The target is a Peptidase S24/S26A/S26B/S26C domain-containing protein from unclassified Gammaproteobacteria.

Target sequence: MLNLFQVSGVSMMPSYKPRQYVLSFASRNIKKDDVIVFKDSKNEKFIKRVSWVNNEKFKVQSDNKNYPSVILGKVLETKDIIGKVIFKF

Starting minibinder sequence: SDREVLEAIYRMFELGDAYAREVRENERATRQYYELKRKFEELGASPEDIEQFKRLLKEVLNQ

Modelled complex:
Amino acid sequence: MLNLFQVSGVSMMPSYKPRQYVLSFASRNIKKDDVIVFKDSKNEKFIKRVSWVNNEKFKVQSDNKNYPSVILGKVLETKDIIGKVIFKF
Amino acid sequence: SDREVLEAIYRMFELGDAYAREVRENERATRQYYELKRKFEELGASPEDIEQFKRLLKEVLNQ
């Protein structure tokens, strides 16, 4: 299952710029350094880089070094992954 | 513009490689079309996946 998203923030700069489109492929088989799209408990969507993975748990980081976020400290669950980013336009 | 690039990519997936080789108006679109085709091959994308991608592009272009 493919999904197309428009990047809305600056947290993944310089790798992904605001208003850029990305294509994701549905997969929960993630590895460190994969870029993924996932949702939180409020159904808000995020694009981040995988920093750590263990079984059904993972953590993320932002590519923008100046963008701290509460979600970067959380242990997240792979069930919330929408997909892996496979292409950017 | 980014929308012009996406529209060109959409048409290239609709009309195939012969069209893509003859269209020279947008070098970014042509480059991204072939890069994306290669990515789909690496992923083992099905014809159904390609059709879904075309639908996703059309939805963006209709906004």

All structures and outcomes here come from a prediction model, with no measurements of binding behind them.

What does V60E do, given that the binder's Val60, in helix 4, rests against the target's Leu4 and Tyr21? The variant is a far poorer predicted binder than the starting design, and the swap is dropped. The model cannot place it reliably on the target, probably because a charged glutamate is costly to bury against a leucine and an aromatic ring.

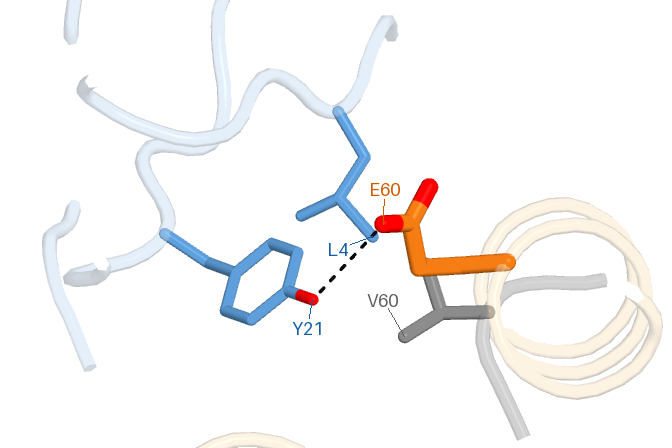
V60E is shown with the old side chain in gray, the new one in orange, and target residues Leu4 and Tyr21 in blue. Here and below, any dashes link polar atoms that lie close in one sampled model; the description keeps to bonds found in a majority of the models.

How does L6F/V60E fare, pairing that swap with a larger side chain at the binder's Leu6, which reaches from helix 1 to target Tyr21 and Phe89? It ranks far worse than the start, with no dependable binding position. V60E alone could account for this, so the variant shows only that phenylalanine at position 6 does not rescue it.

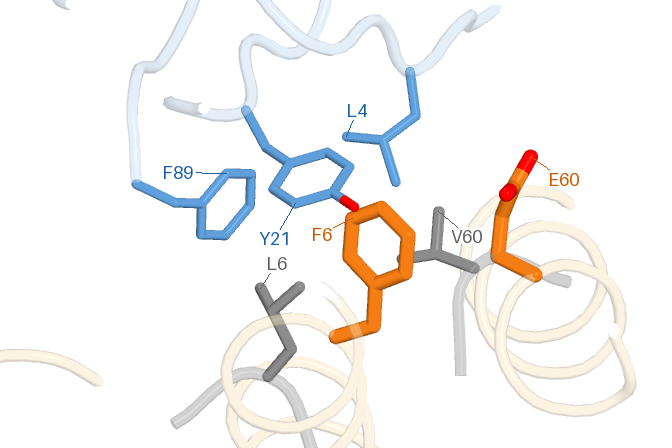
L6F/V60E is overlaid on the earlier pose, beside target Leu4, Tyr21 and Phe89.

In binder helix 3, Leu36 touches target Phe87 and Phe89, and Lys39 lies against target Ile86. What follows from L36F/K39D? The predicted effect is strongly negative, and the complex becomes uncertain. Phenylalanine may crowd the target's rings, while aspartate lacks the long hydrocarbon stem that lysine can lay against isoleucine. Either swap could be responsible.

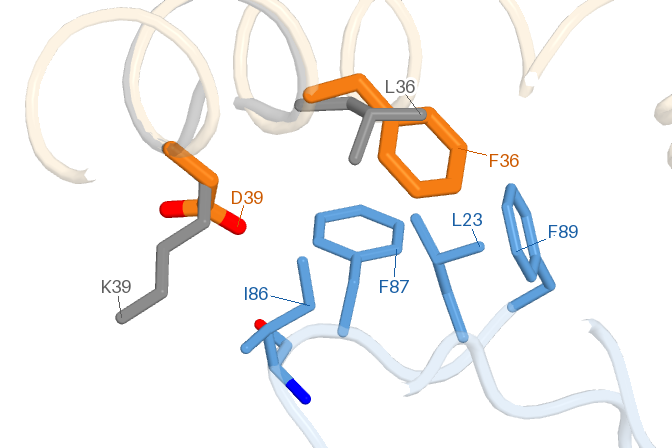
L36F/K39D is superimposed on the earlier pose, with target Leu23, Ile86, Phe87 and Phe89.

What about E35K/L36Q, where the binder's Glu35 touches target Phe87 and its Leu36 spans target Phe87 and Phe89? This variant ranks worse than the start. Lys35 has no lasting contact, Gln36 reaches only Phe87, and the binder shifts. Its Lys39 gains a hydrogen bond to the backbone of target Ile86, but among other changes its Leu6 leaves target Tyr21 and its Ile9 leaves target Phe89. A polar glutamine may suit this aromatic surface poorly, though the charge reversal could also matter.

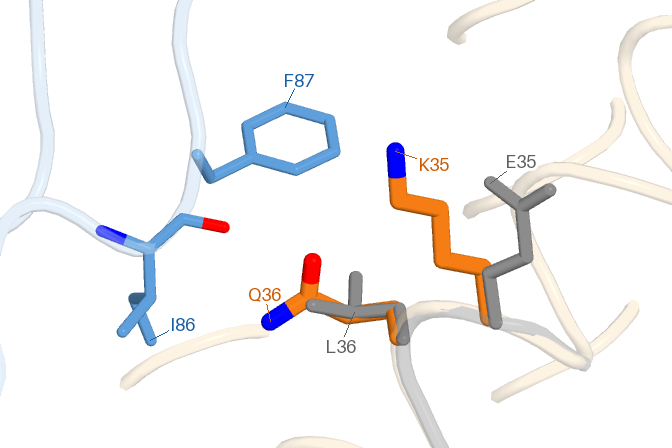
E35K/L36Q appears near target Ile86 and Phe87, with the old binder laid onto the new pose.

The binder's Phe53, in helix 4, meets target Leu23 and Phe89. What happens when F53V makes it smaller? The swap is predicted to diminish binding greatly, leaving no trustworthy placement. Valine is still hydrophobic, but it probably cannot fill the space the ring occupied, and it is less at home in a helix.

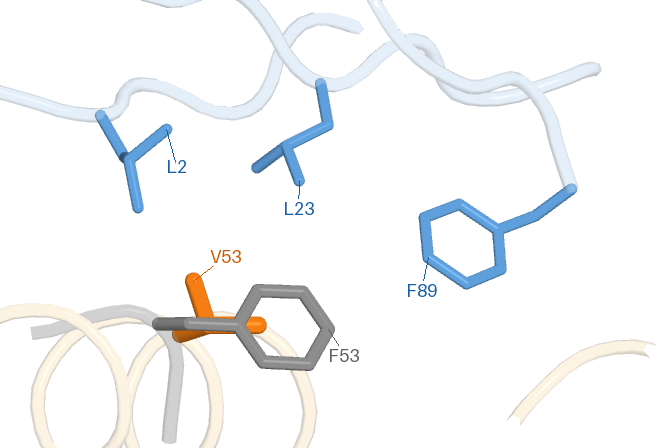
F53V is shown with target Leu2, Leu23 and Phe89.

How does K39Y fare, putting a ring where the binder's Lys39 lies along target Ile86? By the model, this variant is much less likely to bind, and its position on the target is unresolved. A rigid ring may not fit where a slender, flexible lysine does, even with a hydrophobic neighbor.

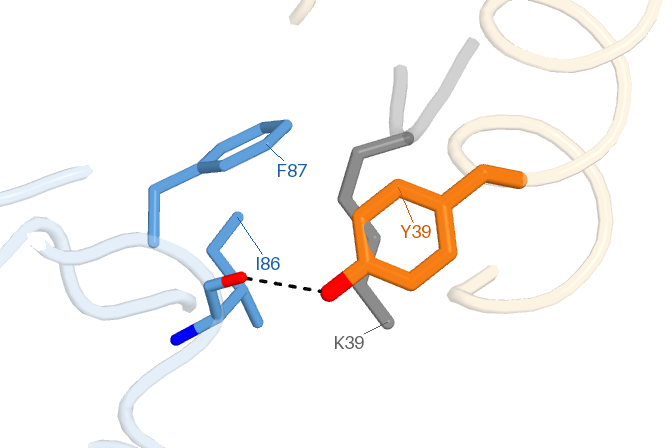
K39Y is shown beside target Ile86 and Phe87.

What is the effect of L43M/F53M, where Leu43 in binder helix 3 touches target Ile86, and binder Phe53 touches target Leu23 and Phe89? The variant ranks far worse, and the model settles on no clear complex. Both positions stay hydrophobic, which suggests that shape or rigidity matters at one or both.

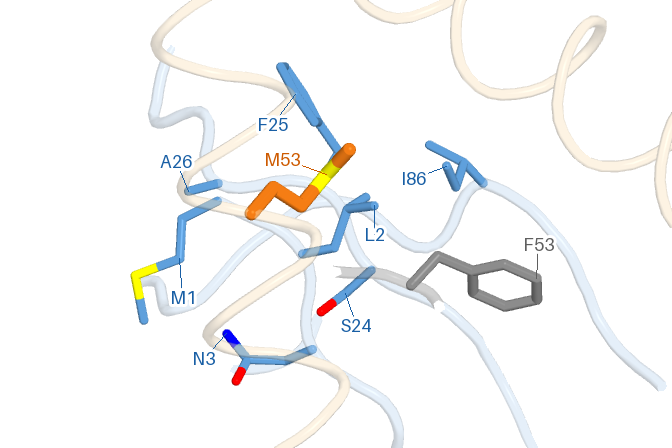
F53M is overlaid on the earlier pose, with target residues including Leu2, Phe25 and Ile86.

The binder's Asp49, in helix 4, only grazes target Leu2. What if it changes along with Leu43, the binder's contact to target Ile86, in L43K/D49T? The result is a much poorer predicted binder with no reliable pose, so the start remains the best design so far. A charge at the hydrophobic contact of position 43 is the likelier cause, though the swaps are not tested separately.

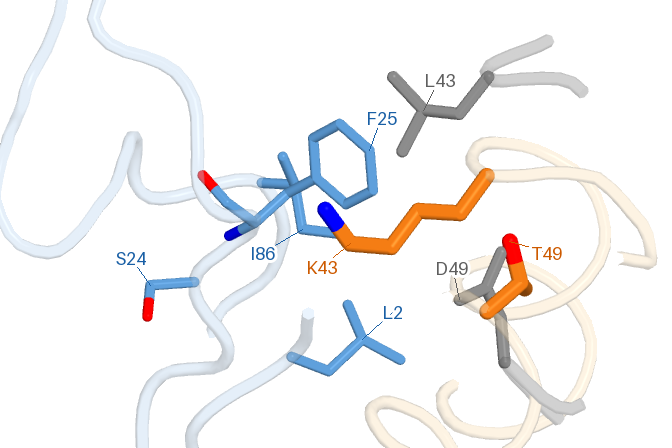
L43K/D49T is laid onto the earlier pose, near target Leu2, Ser24, Phe25 and Ile86.

Val5 in binder helix 1 has no regular contact with the target, while Gln32 in binder helix 3 lies against target Phe87 and Phe89. How does V5T/Q32Y compare? It ranks better and becomes the best design so far, so both swaps are carried forward. Tyr32 meets the same phenylalanines, Thr5 stays out of the interface, and the binder's Leu43 now also touches target Phe25. An aromatic ring plausibly matches the phenylalanines better than a polar amide does, but a contribution from V5T cannot be excluded.

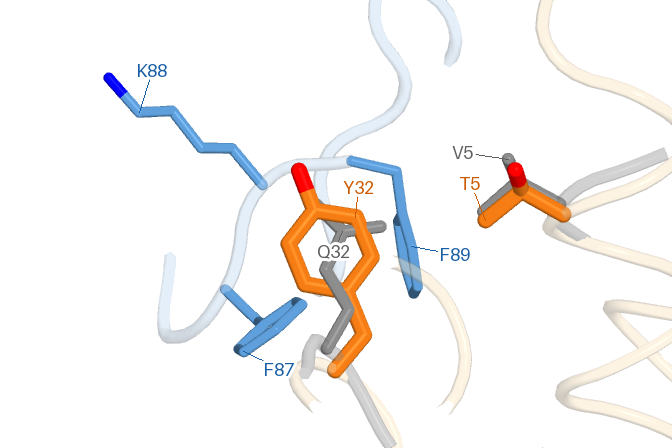
V5T/Q32Y is shown with target Phe87, Lys88 and Phe89.

What does L43S/L56I do, when binder Leu43 touches target Phe25 and Ile86, and Leu56 in binder helix 4 lies along target Leu2, Asn3 and Leu4? The predicted effect is sharply negative, and the binder's placement becomes doubtful. Small, polar serine would give up hydrophobic contact, and isoleucine branches closer to the backbone than leucine, which may spoil the fit. Their shares of the loss are unknown.

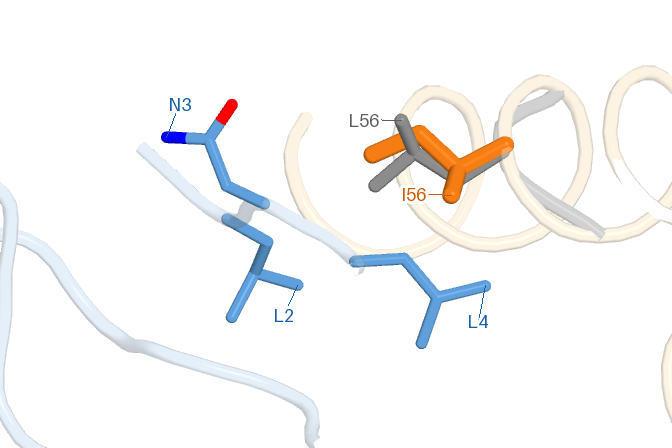
L56I is superimposed on the earlier pose, beside target Leu2, Asn3 and Leu4.

How does F53M/V60W fare, removing the binder's ring next to target Leu23 and Phe89 and putting one in place of the valine next to target Leu4 and Tyr21? It ranks far worse than the best design so far. Met53 touches target Leu2 and Leu23 but not Phe89, while Trp60 keeps valine's partners and adds a hydrogen bond to Tyr21. Lost aromatic packing at 53, excess bulk at 60, or both may outweigh that bond.

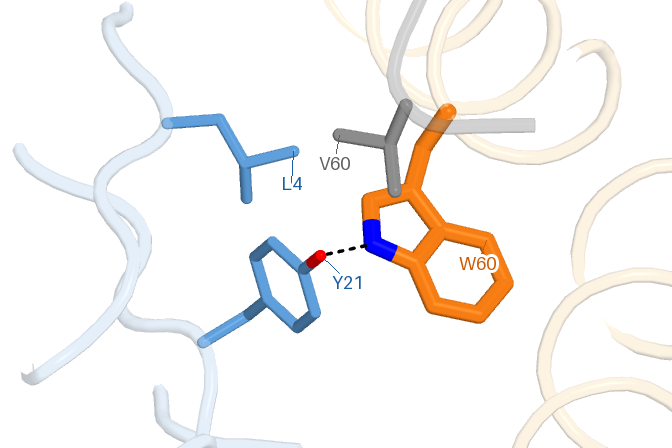
V60W is shown against target Leu4 and Tyr21.

Binder Leu6 contacts target Tyr21 and Phe89, and binder Lys39 contacts target Ile86. What comes of L6N/K39M? The pair is predicted to diminish binding severely, and no convincing complex emerges. Asparagine puts a polar amide against aromatic rings, which seems the larger mismatch, although losing the lysine could also count.

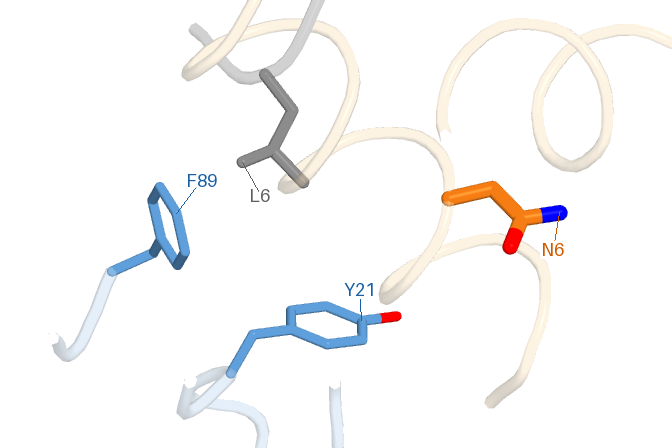
L6N is overlaid on the earlier pose, next to target Tyr21 and Phe89.

What if L6W/F40Y enlarges both the binder's Leu6, beside target Tyr21 and Phe89, and its Phe40, which reaches from helix 3 to target Leu2 and Leu23? The variant is far less likely to bind, by the model. Both positions keep their partners, with Trp6 adding target Leu4 and Tyr40 adding target Ile86, but binder Lys39 loses touch with Ile86. The bigger side chains may disturb a close fit, so touching more of the target need not help.

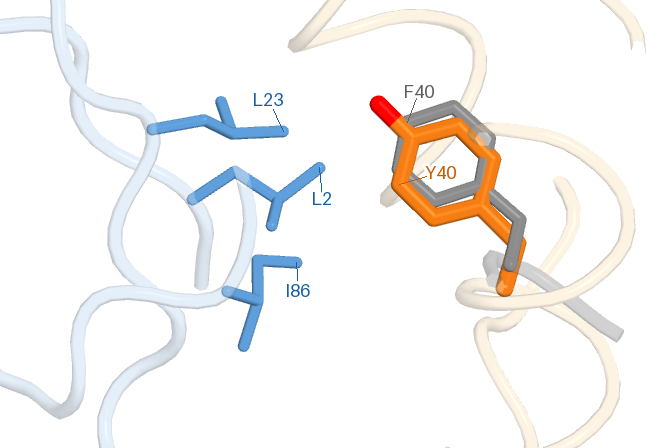
F40Y, from L6W/F40Y, is shown with target Leu2, Leu23 and Ile86.

Glu27 in binder helix 3 has no persistent contact with the target. What does E27P change? The ranking is about the same, and the swap is not kept. Pro27 also stays clear of the target. Proline often disrupts helices, but it is probably tolerated here because it sits near the start of one.

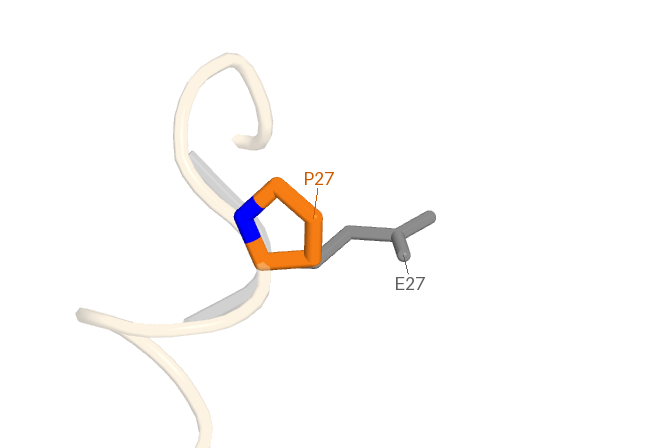
E27P is shown with no target residue close enough to draw.

What does F40Y do alone, adding just a hydroxyl to the binder ring that meets target Leu2 and Leu23? It gives a poorer predicted binder. Tyr40 touches the same residues, so the contacts do not explain the drop, but burying a hydroxyl among leucines may be unfavorable. The loss is smaller than with L6W/F40Y, suggesting that Trp6 adds harm in that pair.

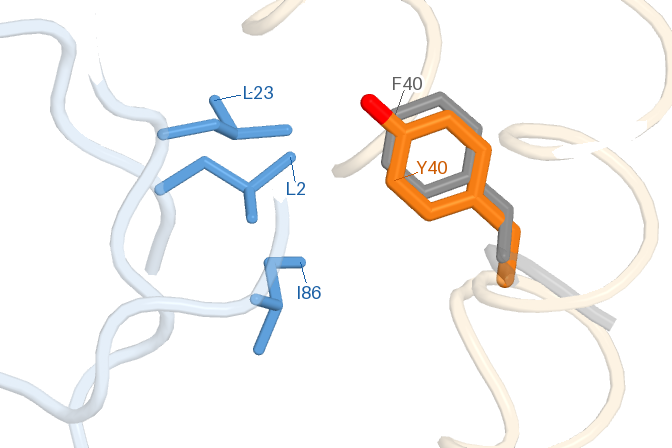
F40Y is shown among target Leu2, Leu23 and Ile86.

How does L56F fare, where the binder's Leu56 runs along target Leu2, Asn3 and Leu4? The predicted effect is negative, and leucine stays. Phe56 has the same neighbors, leaving no obvious cause among the contacts. A broad, flat ring may simply fit this target strand less well than leucine does.

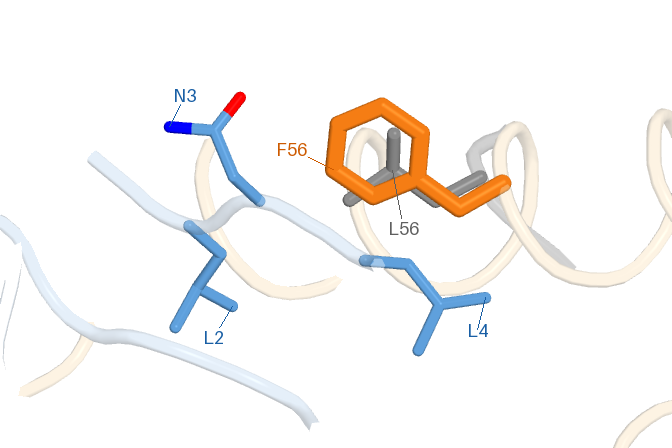
L56F is shown alongside target Leu2, Asn3 and Leu4.

Ala45 sits in the binder's loop between helices 3 and 4, without a stable contact to the target. What is the effect of A45L? The swap is predicted to boost binding, and it joins V5T/Q32Y in the best design so far. Leu45 reaches target Leu2 and Phe25. The longer side chain probably extends the interface over hydrophobic surface that alanine is too short to cover.

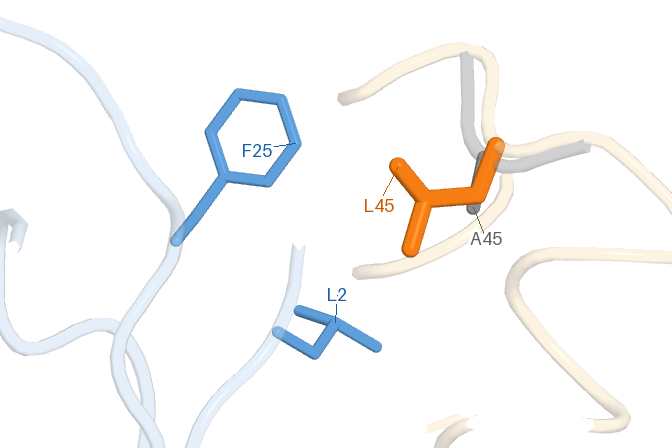
A45L is shown with target Leu2 and Phe25.

Gln52 in binder helix 4 touches target Leu2 and hydrogen-bonds to its backbone, while binder Leu43 rests on target Phe25 and Ile86. What happens with L43P/Q52Y? The variant ranks far worse, and the model cannot position it with any assurance. Proline may distort helix 3, and tyrosine is unlikely to reproduce glutamine's hydrogen bond, so either could be the cause.

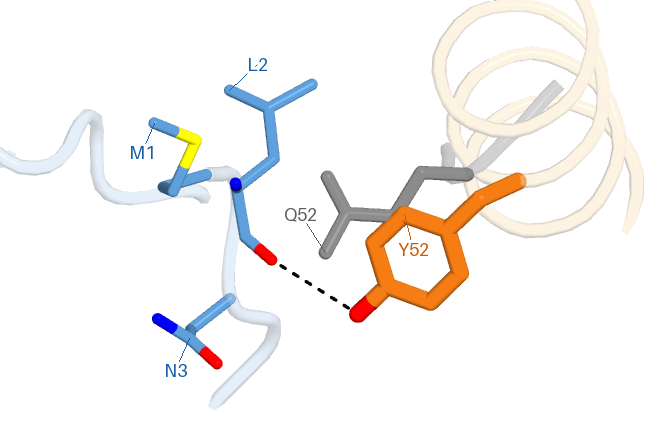
Q52Y is shown near target Met1, Leu2 and Asn3.

What about E4R, which reverses the charge of Glu4, a residue in binder helix 1 with no consistent target contact? Predicted binding is essentially unchanged, and the swap is left out. Arg4 does not engage the target either, which is probably why its charge matters little.

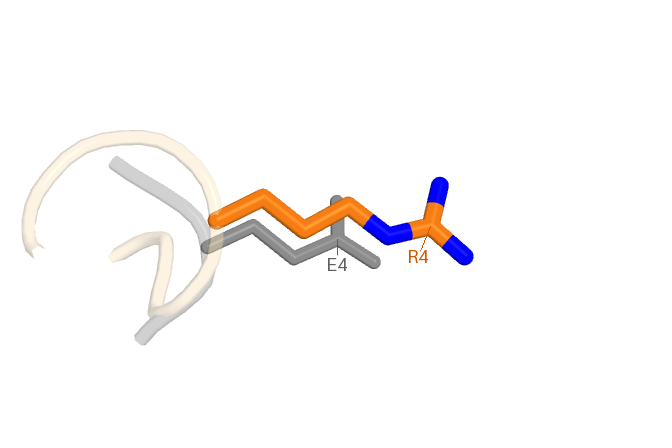
E4R is shown with no target residue within drawing range.

The best design overall carries V5T/Q32Y/A45L. It is a far better predicted binder than the start, and its interface is modelled with confidence.

Final sequence: SDRETLEAIYRMFELGDAYAREVRENERATRYYYELKRKFEELGLSPEDIEQFKRLLKEVLNQ

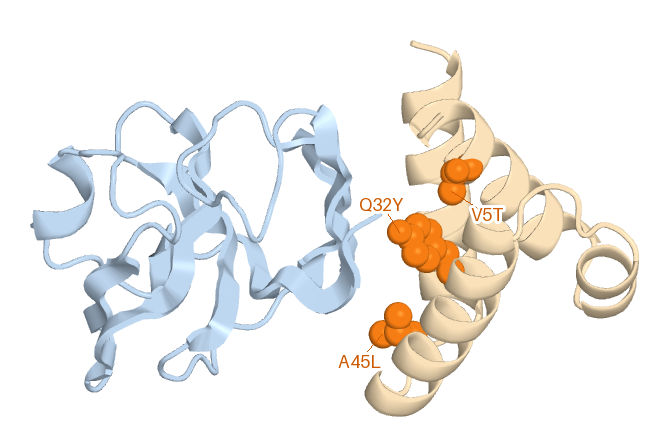
The whole final complex is shown with the target in pale blue, the binder in pale orange, and the side chains changed by V5T/Q32Y/A45L as orange spheres.

The predictions favor a binder that covers this target's hydrophobic strands with closely fitted side chains. Around target Phe87 and Phe89, they favor aliphatic residues at binder positions 9 and 36 and a tyrosine at 32, though that tyrosine is tested only together with Thr5. Target Leu23 is best met by the binder's Phe40 and Phe53, and the region of target Leu4 and Tyr21 by its medium-sized Leu6, Leu56 and Val60. Leucines at binder positions 43 and 45 extend the cover to target Phe25, and A45L is the only gain traced to a single swap. The favored design also retains Glu35 against target Phe87, a flexible Lys39 along target Ile86, and Gln52 hydrogen-bonded to the backbone of target Leu2.

The predictions argue against a glutamate at binder position 60, a small side chain at 53, a hydroxyl on the ring at 40, and an aromatic ring at 39 or 56. Paired swaps suggest, less firmly, avoiding polar residues at 6, 36 and 43 and tryptophan at 6 or 60. The swaps at positions 4 and 27, away from the interface, make little predicted difference.